The target is antibiotic biosynthesis monooxygenase from Litoreibacter.

Target sequence: MTINTGPQVAEIVTFTLKDGTDQSAFLATLRATQSWVDGMPGFLGRQVTRGADGRWTDNILWANAACAKAAQDSFGRQTFAPDMGEALNHETLEMRHETVFMAAP

Starting antibody Fv, numbered sequentially along each chain: VH: EVQLVQSGAEVKKPGESLKISCKGSGYTFTDYYIGWVRQMPGKGLEWMGDINPGNSETYYSEKFKVQVTISADKSISTAYLQWSSLKASDTAMYYCARFYLGGGINAGYWGQGTLVTVSS VL: DIVMTQTPLSLSVTPGQPASISCRSSQSLLDLAGKNQLHWYLQKPGQSPQLLIYEASNRAEGVPDRFSGSGSGTDFTLKISRVEAEDVGVYYCMQGVYAPATFGQGTKVEIK

Predicted complex (target, then binder):
């Protein structure tokens, strides 16, 4: 039996890296986050992009808001979390959750 | 009202096992983490580890990882801290606290503490 | 582990005078939502710790407005605008951004 616990949610995180951040080390940290998020309940898909201006976007699709919150609650326990926190320019960091109205393969 | 009630004081000898408890009430037990904090006589607070009672996921500070076991029985809203073989250096006050990680709330509710005395 | 350093470790205050306690962390305590996961506790003699300030600057329920917290990133301050006899005890800062959670050494506040 399938229970719809609410609409799908996009978790959208935008940021720049701190000056002097080693990009290959950041990419290694980013790959570690994928191993973790693959195991999180309700994970549906992810795209991580970077614009020409150096602004990164991490867009994660979750089955519902509760799944997104559970992942957020788990993040600080992960061994990569301090490395991620040190790489990001927190002055540019924004996160929002948006209801998914349409998605296509 | 939210309450965390711990089991009573313990006087033990080195080498004995011990399991102390922390019972939560006044809230949905599986919605919050329960953490354990040690305070040695005359010393500050040390976070030992925590458990998510909803899924039994545990995390241990490296210092305590092999020293203790943290568990929970959600059917009776109770978390546990357990030693298989106590040492005199385990003499301390032990607190449980309700933690909310990731979202940043805090240990706002604490148990009354369980004094464990280990002496030969 | 994130190291939390409190100064001073001991403070003797005349009743009615202000007090200030500093807490510094070895790493930024900002989480991904932009919140400083730095919390202040008071442990009165013979009691469990009680939450005073959460997320650097928010007073917990029932905490008098003479207590205030400020700071961001790695540097944080707890202020008591007018110290009262009931404020005696040990004050701890704690970070809750990355496991394991860690506490400062404590600042003992006494009335002189």
């Amino acid at each position: 039996m399938t229970i719809n616990t609410g609409p799908q949610v996009a978790e959208i995180v935008t940021f720049t890296l701190k000056d002097g951040t080693d990009q290959s080390a950041f990419l290694a940290t980013l790959r570690a986050t994928q191993s973790w998020v693959d195991g999180m309940p309700g994970f549906l898909g992810r795209q991580v992009t970077r614009g020409a201006d150096g602004r990164w976007t991490d867009n994660i699709l979750w089955a519902n808001a509760a799944c997104a919150k559970a992942a957020q609650d788990s993040f600080g326990r992960q061994t990569f979390a301090p490395d991620m926190g040190e790489a990001l320019n927190h002055e540019t960091l924004e996160m929002r959750h948006e209801t998914v109205f349409m998605a296509a393969p | 009202e939210v309450q965390l009630v711990q089991s009573g004081a313990e006087v033990k000898k080195p080498g004995e096992s011990l399991k102390i408890s922390c019972k939560g009430s006044g809230y949905t037990f599986t919605d919050y983490y329960i953490g354990w904090v040690r305070q040695m006589p005359g010393k500050g607070l040390e976070w030992m580890g925590d458990i998510n009672p909803g899924n039994s996921e545990t995390y241990y500070s490296e210092k305590f990882k092999v020293q203790v076991t943290i568990s929970a029985d959600k059917s009776i809203s109770t978390a546990y801290l357990q030693w298989s073989s106590l040492k005199a250096s385990d003499t301390a006050m032990y607190y449980c606290a309700r933690f909310y990680l990731g979202g940043g709330i805090n240990a706002g509710y604490w148990g009354q503490g369980t004094l464990v005395t280990v002496s030969s | 582990d994130i190291v939390m350093t409190q100064t001073p470790l001991s403070l003797s205050v005349t009743p009615g005078q202000p007090a200030s306690i500093s807490c510094r962390s070895s790493q930024s305590l900002l989480d991904l939502a932009g919140k400083n996961q730095l919390h202040w506790y008071l442990q009165k003699p013979g009691q469990s710790p009680q939450l005073l300030i959460y997320e650097a600057s928010n007073r917990a329920e029932g905490v008098p407005d003479r207590f205030s917290g400020s700071g961001s990133g790695t540097d944080f301050t707890l202020k008591i605008s007018r110290v009262e006899a009931e404020d005696v005890g040990v004050y701890y800062c704690m970070q809750g951004v990355y496991a394991p959670a860690t506490f400062g050494q404590g600042t003992k506040v006494e009335i002189k």

All structures and binding changes described here are computational predictions, not laboratory observations.

## Mutant 1

The first edits are heavy F99D and A107L, both in CDR-H3, where neither original residue holds a steady contact with the target. The result is a large predicted gain.

Heavy D99 forms a salt bridge with target R77, joining the one from heavy D50, while heavy L107 makes no lasting contact. Heavy I105 now lies against R77 and the heavy G103 backbone hydrogen-bonds to target D73, though light Q27 loses its bond to the target P82 backbone. A second carboxylate beside the positive arginine plausibly helps, but the two edits cannot be separated. This mutant becomes the parent.

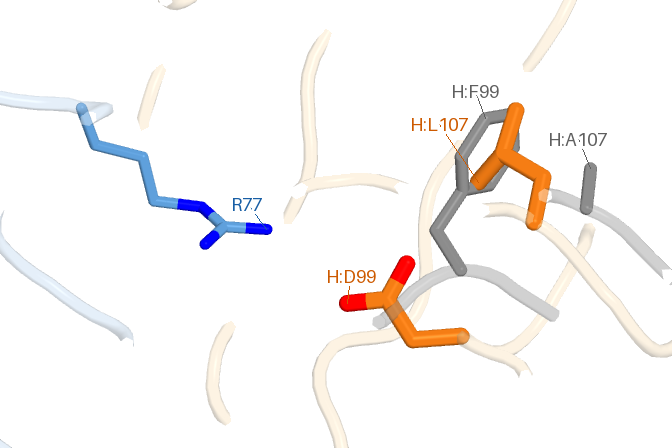
Heavy F99D and A107L with target R77; old side chains are gray, new ones orange and target residues blue. Here and below, any dashes link polar atoms that lie close in one sampled model; the description keeps to bonds found in a majority of the models.

## Mutant 2

Light L30Y changes a CDR-L1 leucine resting on target H90, and light Y98V changes a CDR-L3 tyrosine covering target A81 and P82. A predicted loss follows, so the parent stays.

Light Y30 still meets H90, but light V98 reaches only A81. Valine may be too short to replace an aromatic ring against proline.

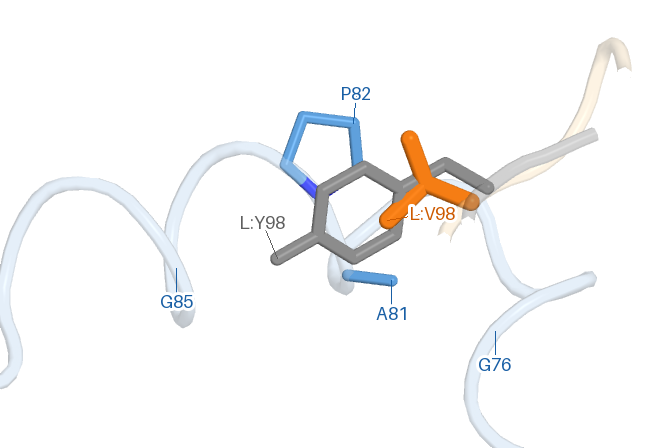
Light Y98V with target G76, A81, P82 and G85.

## Mutant 3

Heavy Y33W and I105G alter two neighbors of target R77; the tyrosine, in CDR-H1, also touches target D73. Together they bring a large predicted loss.

Heavy W33 keeps only the R77 contact, heavy G105 has no steady partner, and the heavy G103 bond to D73 disappears. Glycine probably removes useful packing and loosens the loop, though the bulkier tryptophan may contribute.

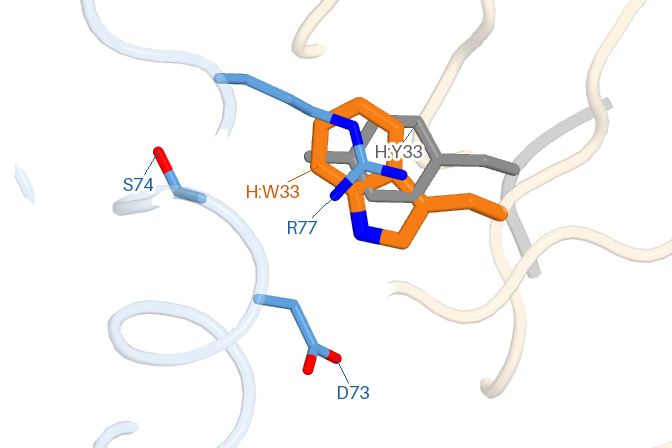
Heavy Y33W with target D73, S74 and R77.

## Mutant 4

Heavy D99Y replaces an aspartate paired with target R77, while light Y98L replaces the ring over target A81 and P82. The predicted loss is large.

The antibody cannot be placed reliably on the target, so its new contacts are unknown. Giving up a charge pair and aromatic packing at once is a likely cause.

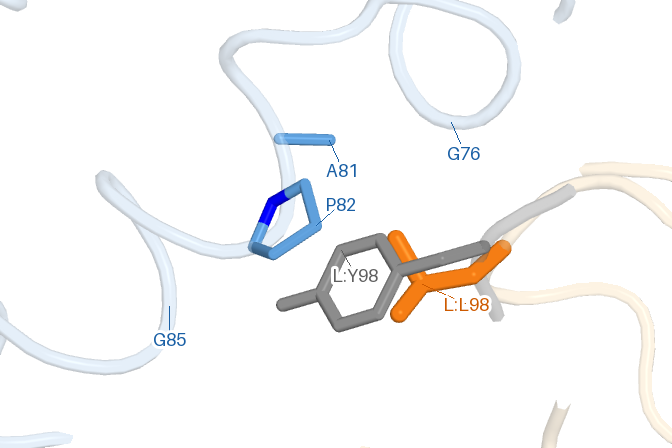
Light Y98L with target G76, A81, P82 and G85.

## Mutant 5

Heavy I105L reshapes a side chain against target R77, and light D31I replaces a CDR-L1 aspartate that grazes target H90 and L93. This pair gives a large predicted loss.

Heavy L105 still touches R77, but light I31 has no stable contact. The heavy G103 and G104 backbones now bond to R77, and light L32 reaches target M95. Gone are the heavy D99 salt bridge, the heavy G103 bond to target D73, and light L30's packing on H90. The cost may come from disturbing both patches together.

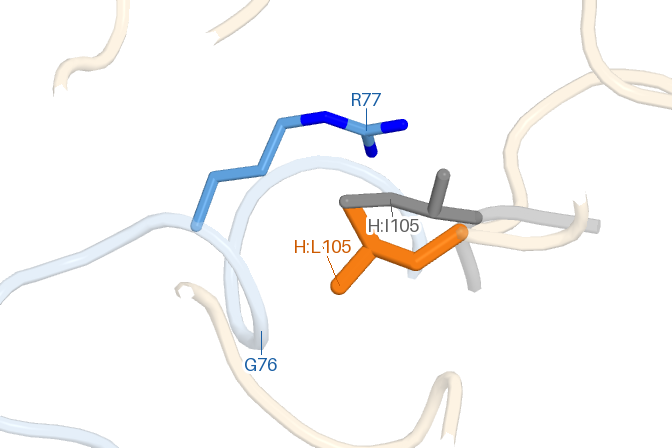
Heavy I105L with target G76 and R77.

## Mutant 6

Heavy N52Y enlarges a CDR-H2 residue with no steady contact, and heavy I105W enlarges the isoleucine beside target R77. The outcome is a predicted loss.

Heavy Y52 finds no partner, while heavy W105 spans target G76 and R77. Heavy G103 switches its backbone bond from target D73 to R77, and the heavy D99 salt bridge breaks. The indole may crowd the arginine's surroundings even as it touches more of the target.

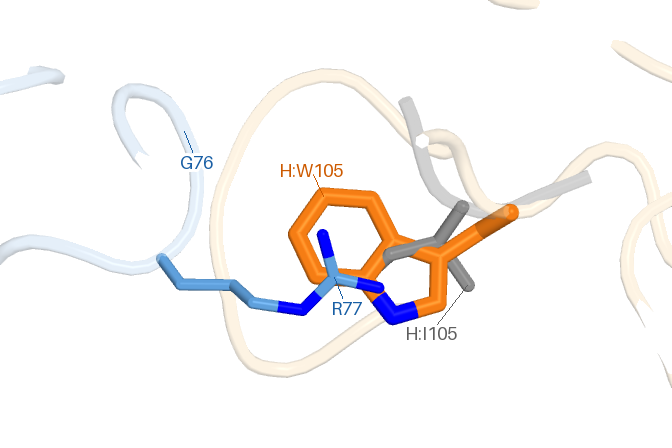
Heavy I105W with target G76 and R77.

## Mutant 7

Heavy Y59N, in CDR-H2, and heavy I105V shrink two side chains that lean on target R77. Predicted binding is essentially unchanged, and the parent is kept.

Heavy N59 maintains the contact, whereas heavy V105 only brushes the arginine. Both positions seem to tolerate some trimming, unless the edits offset each other.

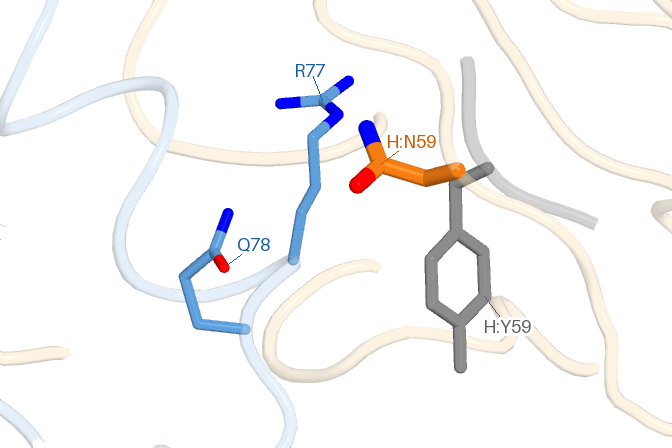
Heavy Y59N with target R77 and Q78.

## Mutant 8

Heavy D50Y replaces the CDR-H2 aspartate paired with target R77. Heavy G102K adds a side chain where CDR-H3 skims target K69 and D73. A large predicted loss results.

No trustworthy arrangement of the complex emerges. Tyrosine removes a negative charge from beside R77, and lysine could be repelled by K69; either might be responsible.

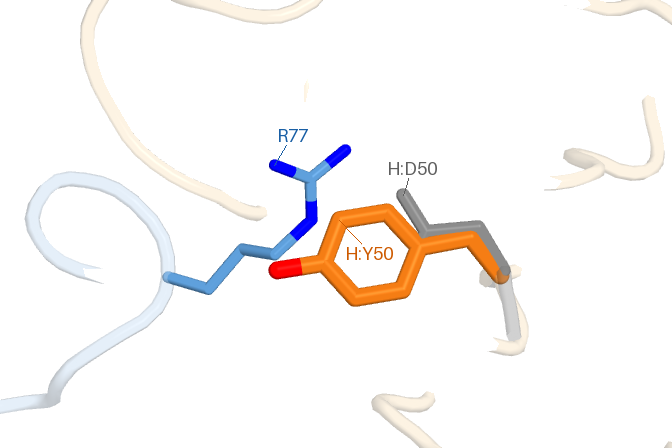
Heavy D50Y, laid onto the parent's pose, with target R77.

## Mutant 9

Heavy G102L changes the same glycine near target K69 and D73, this time alongside heavy I105T at the isoleucine touching target R77. The mutant suffers a large predicted loss.

Heavy L102 settles against K69, and heavy T105 hydrogen-bonds to R77. These contacts look favorable and do not explain the result. Perhaps the loop needs glycine's backbone freedom at heavy 102, or a nonpolar side chain at heavy 105.

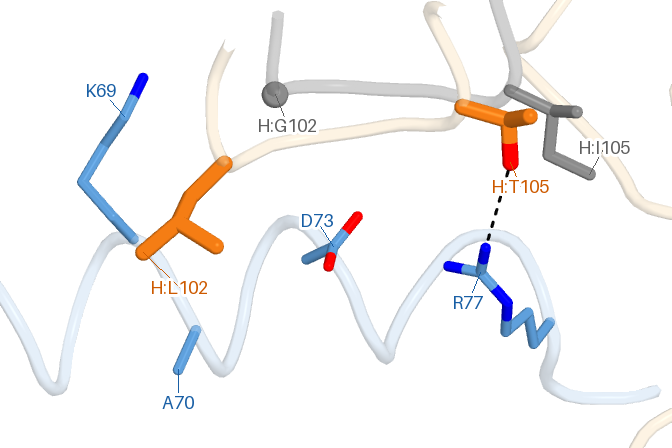
Heavy G102L and I105T with target K69, A70, D73 and R77.

## Mutant 10

Heavy D50E lengthens an acid bridging to target R77, and light Q27H replaces a CDR-L1 glutamine in faint contact with target P82 and E86. The edits produce a predicted loss.

Heavy E50 retains the salt bridge and presses against R77, while light H27 only grazes E86. Since the acid's charge is preserved, its extra length or the loss of the glutamine may be the problem.

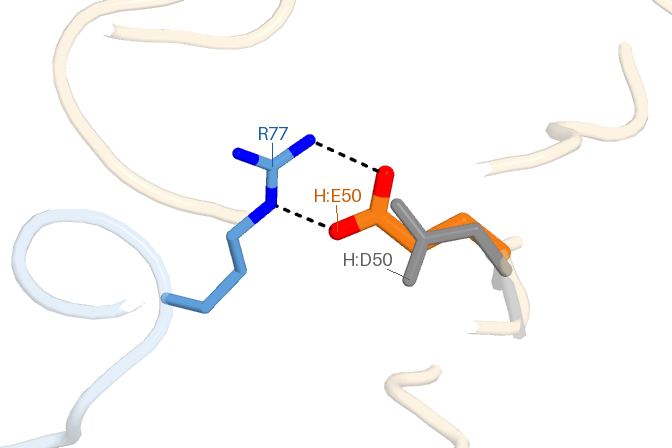
Heavy D50E with target R77.

## Mutant 11

Heavy D50T and E57S remove two CDR-H2 acids, the first paired with target R77 and the second hydrogen-bonded to target Q78. There is a large predicted loss.

The modelled complex is too uncertain to show contacts. Both mutants that neutralize heavy 50 end this way, suggesting that its charge matters, although each carries a second edit.

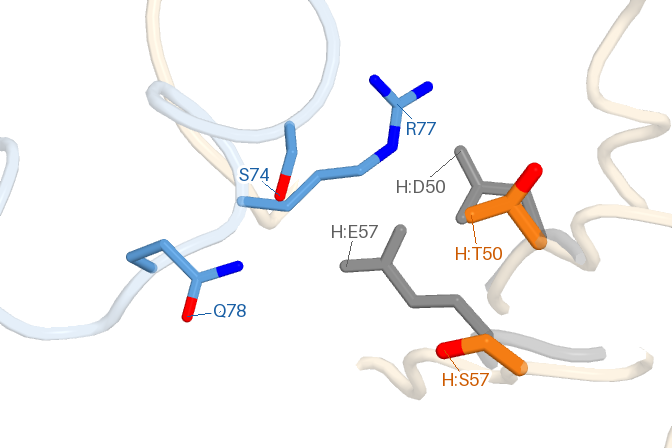
Heavy D50T and E57S, laid onto the parent's pose, with target S74, R77 and Q78.

## Mutant 12

Heavy I105M replaces the isoleucine against target R77, and light L30H replaces the leucine against target H90. They yield a predicted gain, making this mutant the new parent.

Heavy M105 keeps the packing. Light H30 stays against H90 and adds hydrogen bonds to it through both backbone and side chain. The heavy G103 and G104 backbones bond to R77, and light Q27 recovers its bond to the target P82 backbone. The heavy D99 salt bridge and the heavy G103 bond to target D73 are lost.

Mutant 5 shows the same exchange around R77 with a predicted loss, so the exchange alone cannot explain this result. The new light-chain bonds or methionine's flexible fit may make the difference.

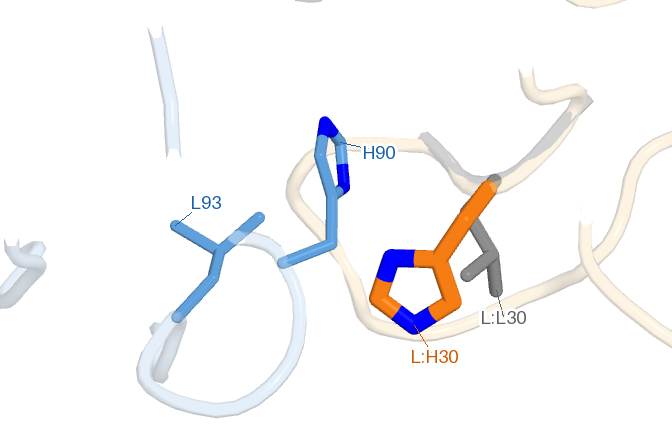
Light L30H with target H90 and L93.

## Mutant 13

Light L32D replaces a CDR-L1 leucine nestled against target F75 and L93, and light Y98F removes the hydroxyl from the ring on target A81 and P82. Against the new parent, this is a predicted loss.

Light F98 preserves both contacts. Light D32, however, only skirts target Q72, L93 and M95, and light H30 loses a hydrogen bond to target H90. A charged group probably suits this hydrophobic patch poorly.

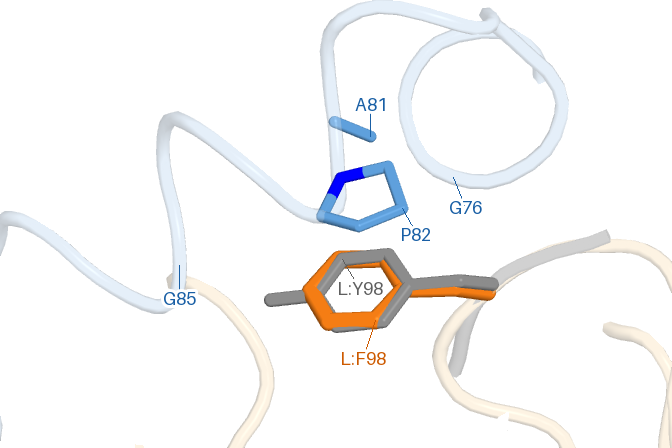
Light Y98F with target G76, A81, P82 and G85.

## Mutant 14

Heavy Y33L and light Y98R replace two tyrosines, the first touching target R77 and the second target A81 and P82. The model returns a large predicted loss.

It finds no dependable binding geometry. Leucine lacks a flat face to offer the arginine, and a positive side chain likely matches alanine and proline badly.

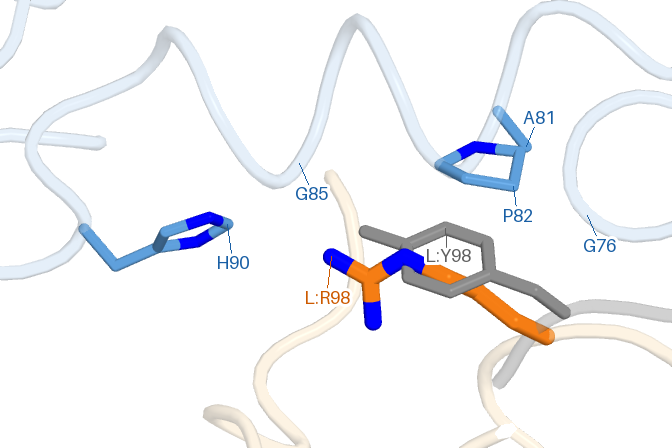
Light Y98R with target G76, A81, P82, G85 and H90.

## Mutant 15

Heavy G103R changes a glycine whose backbone bonds to target R77, and light Y98Q changes the tyrosine over target A81 and P82. The combination incurs a large predicted loss.

Heavy R103 keeps the backbone bond and touches target D73, while light Q98 holds only P82. Light S28 gains contact with target H90, but light Q27 loses its bonds to target P82 and E86, and its packing on E86. Removing the ring may unsettle the light chain, and arginine may restrict CDR-H3.

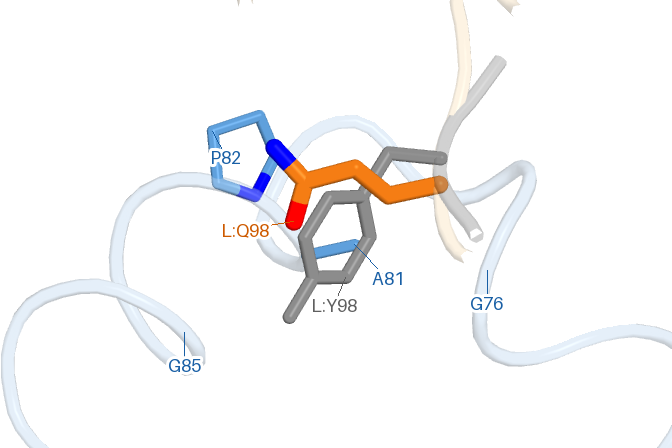
Light Y98Q with target G76, A81, P82 and G85.

## The final design

Mutant 12 is the best overall. It carries heavy F99D, I105M and A107L with light L30H, for a large predicted gain over the start.

Final sequence: VH: EVQLVQSGAEVKKPGESLKISCKGSGYTFTDYYIGWVRQMPGKGLEWMGDINPGNSETYYSEKFKVQVTISADKSISTAYLQWSSLKASDTAMYYCARDYLGGGMNLGYWGQGTLVTVSS VL: DIVMTQTPLSLSVTPGQPASISCRSSQSLHDLAGKNQLHWYLQKPGQSPQLLIYEASNRAEGVPDRFSGSGSGTDFTLKISRVEAEDVGVYYCMQGVYAPATFGQGTKVEIK

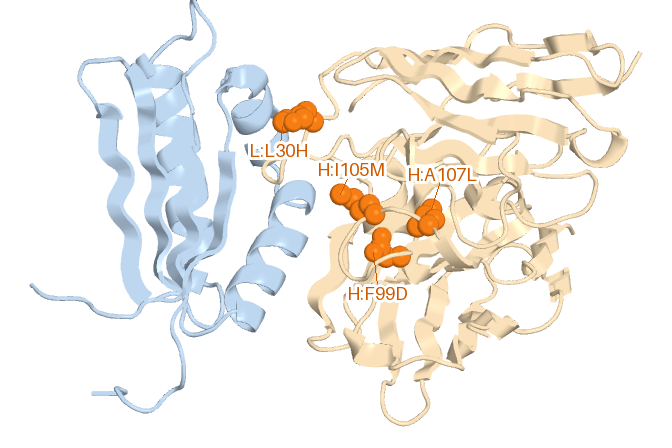
The final complex, with the target pale blue, the binder pale orange and side chains that differ from the start as orange spheres.

The predictions favor a binder that surrounds target R77 with an aspartate at heavy 50, a tyrosine at heavy 33, backbone bonds from a glycine-rich CDR-H3, and a medium-sized nonpolar residue at heavy 105. Aspartate at heavy 99 accompanies a large predicted gain, though its salt bridge is absent from the final complex.

On the light chain, they favor an aromatic ring at 98 over target A81 and P82, a leucine at 32 against target F75 and L93, and hydrogen-bonding residues at 27 and 30 for target P82, E86 and H90. Light A99 adds a backbone bond to target G76.

Because every edit comes paired, the cautions are inferences: avoid neutralizing heavy 50, filling in the CDR-H3 glycines, removing the ring at light 98, or putting charge against the target's nonpolar patches.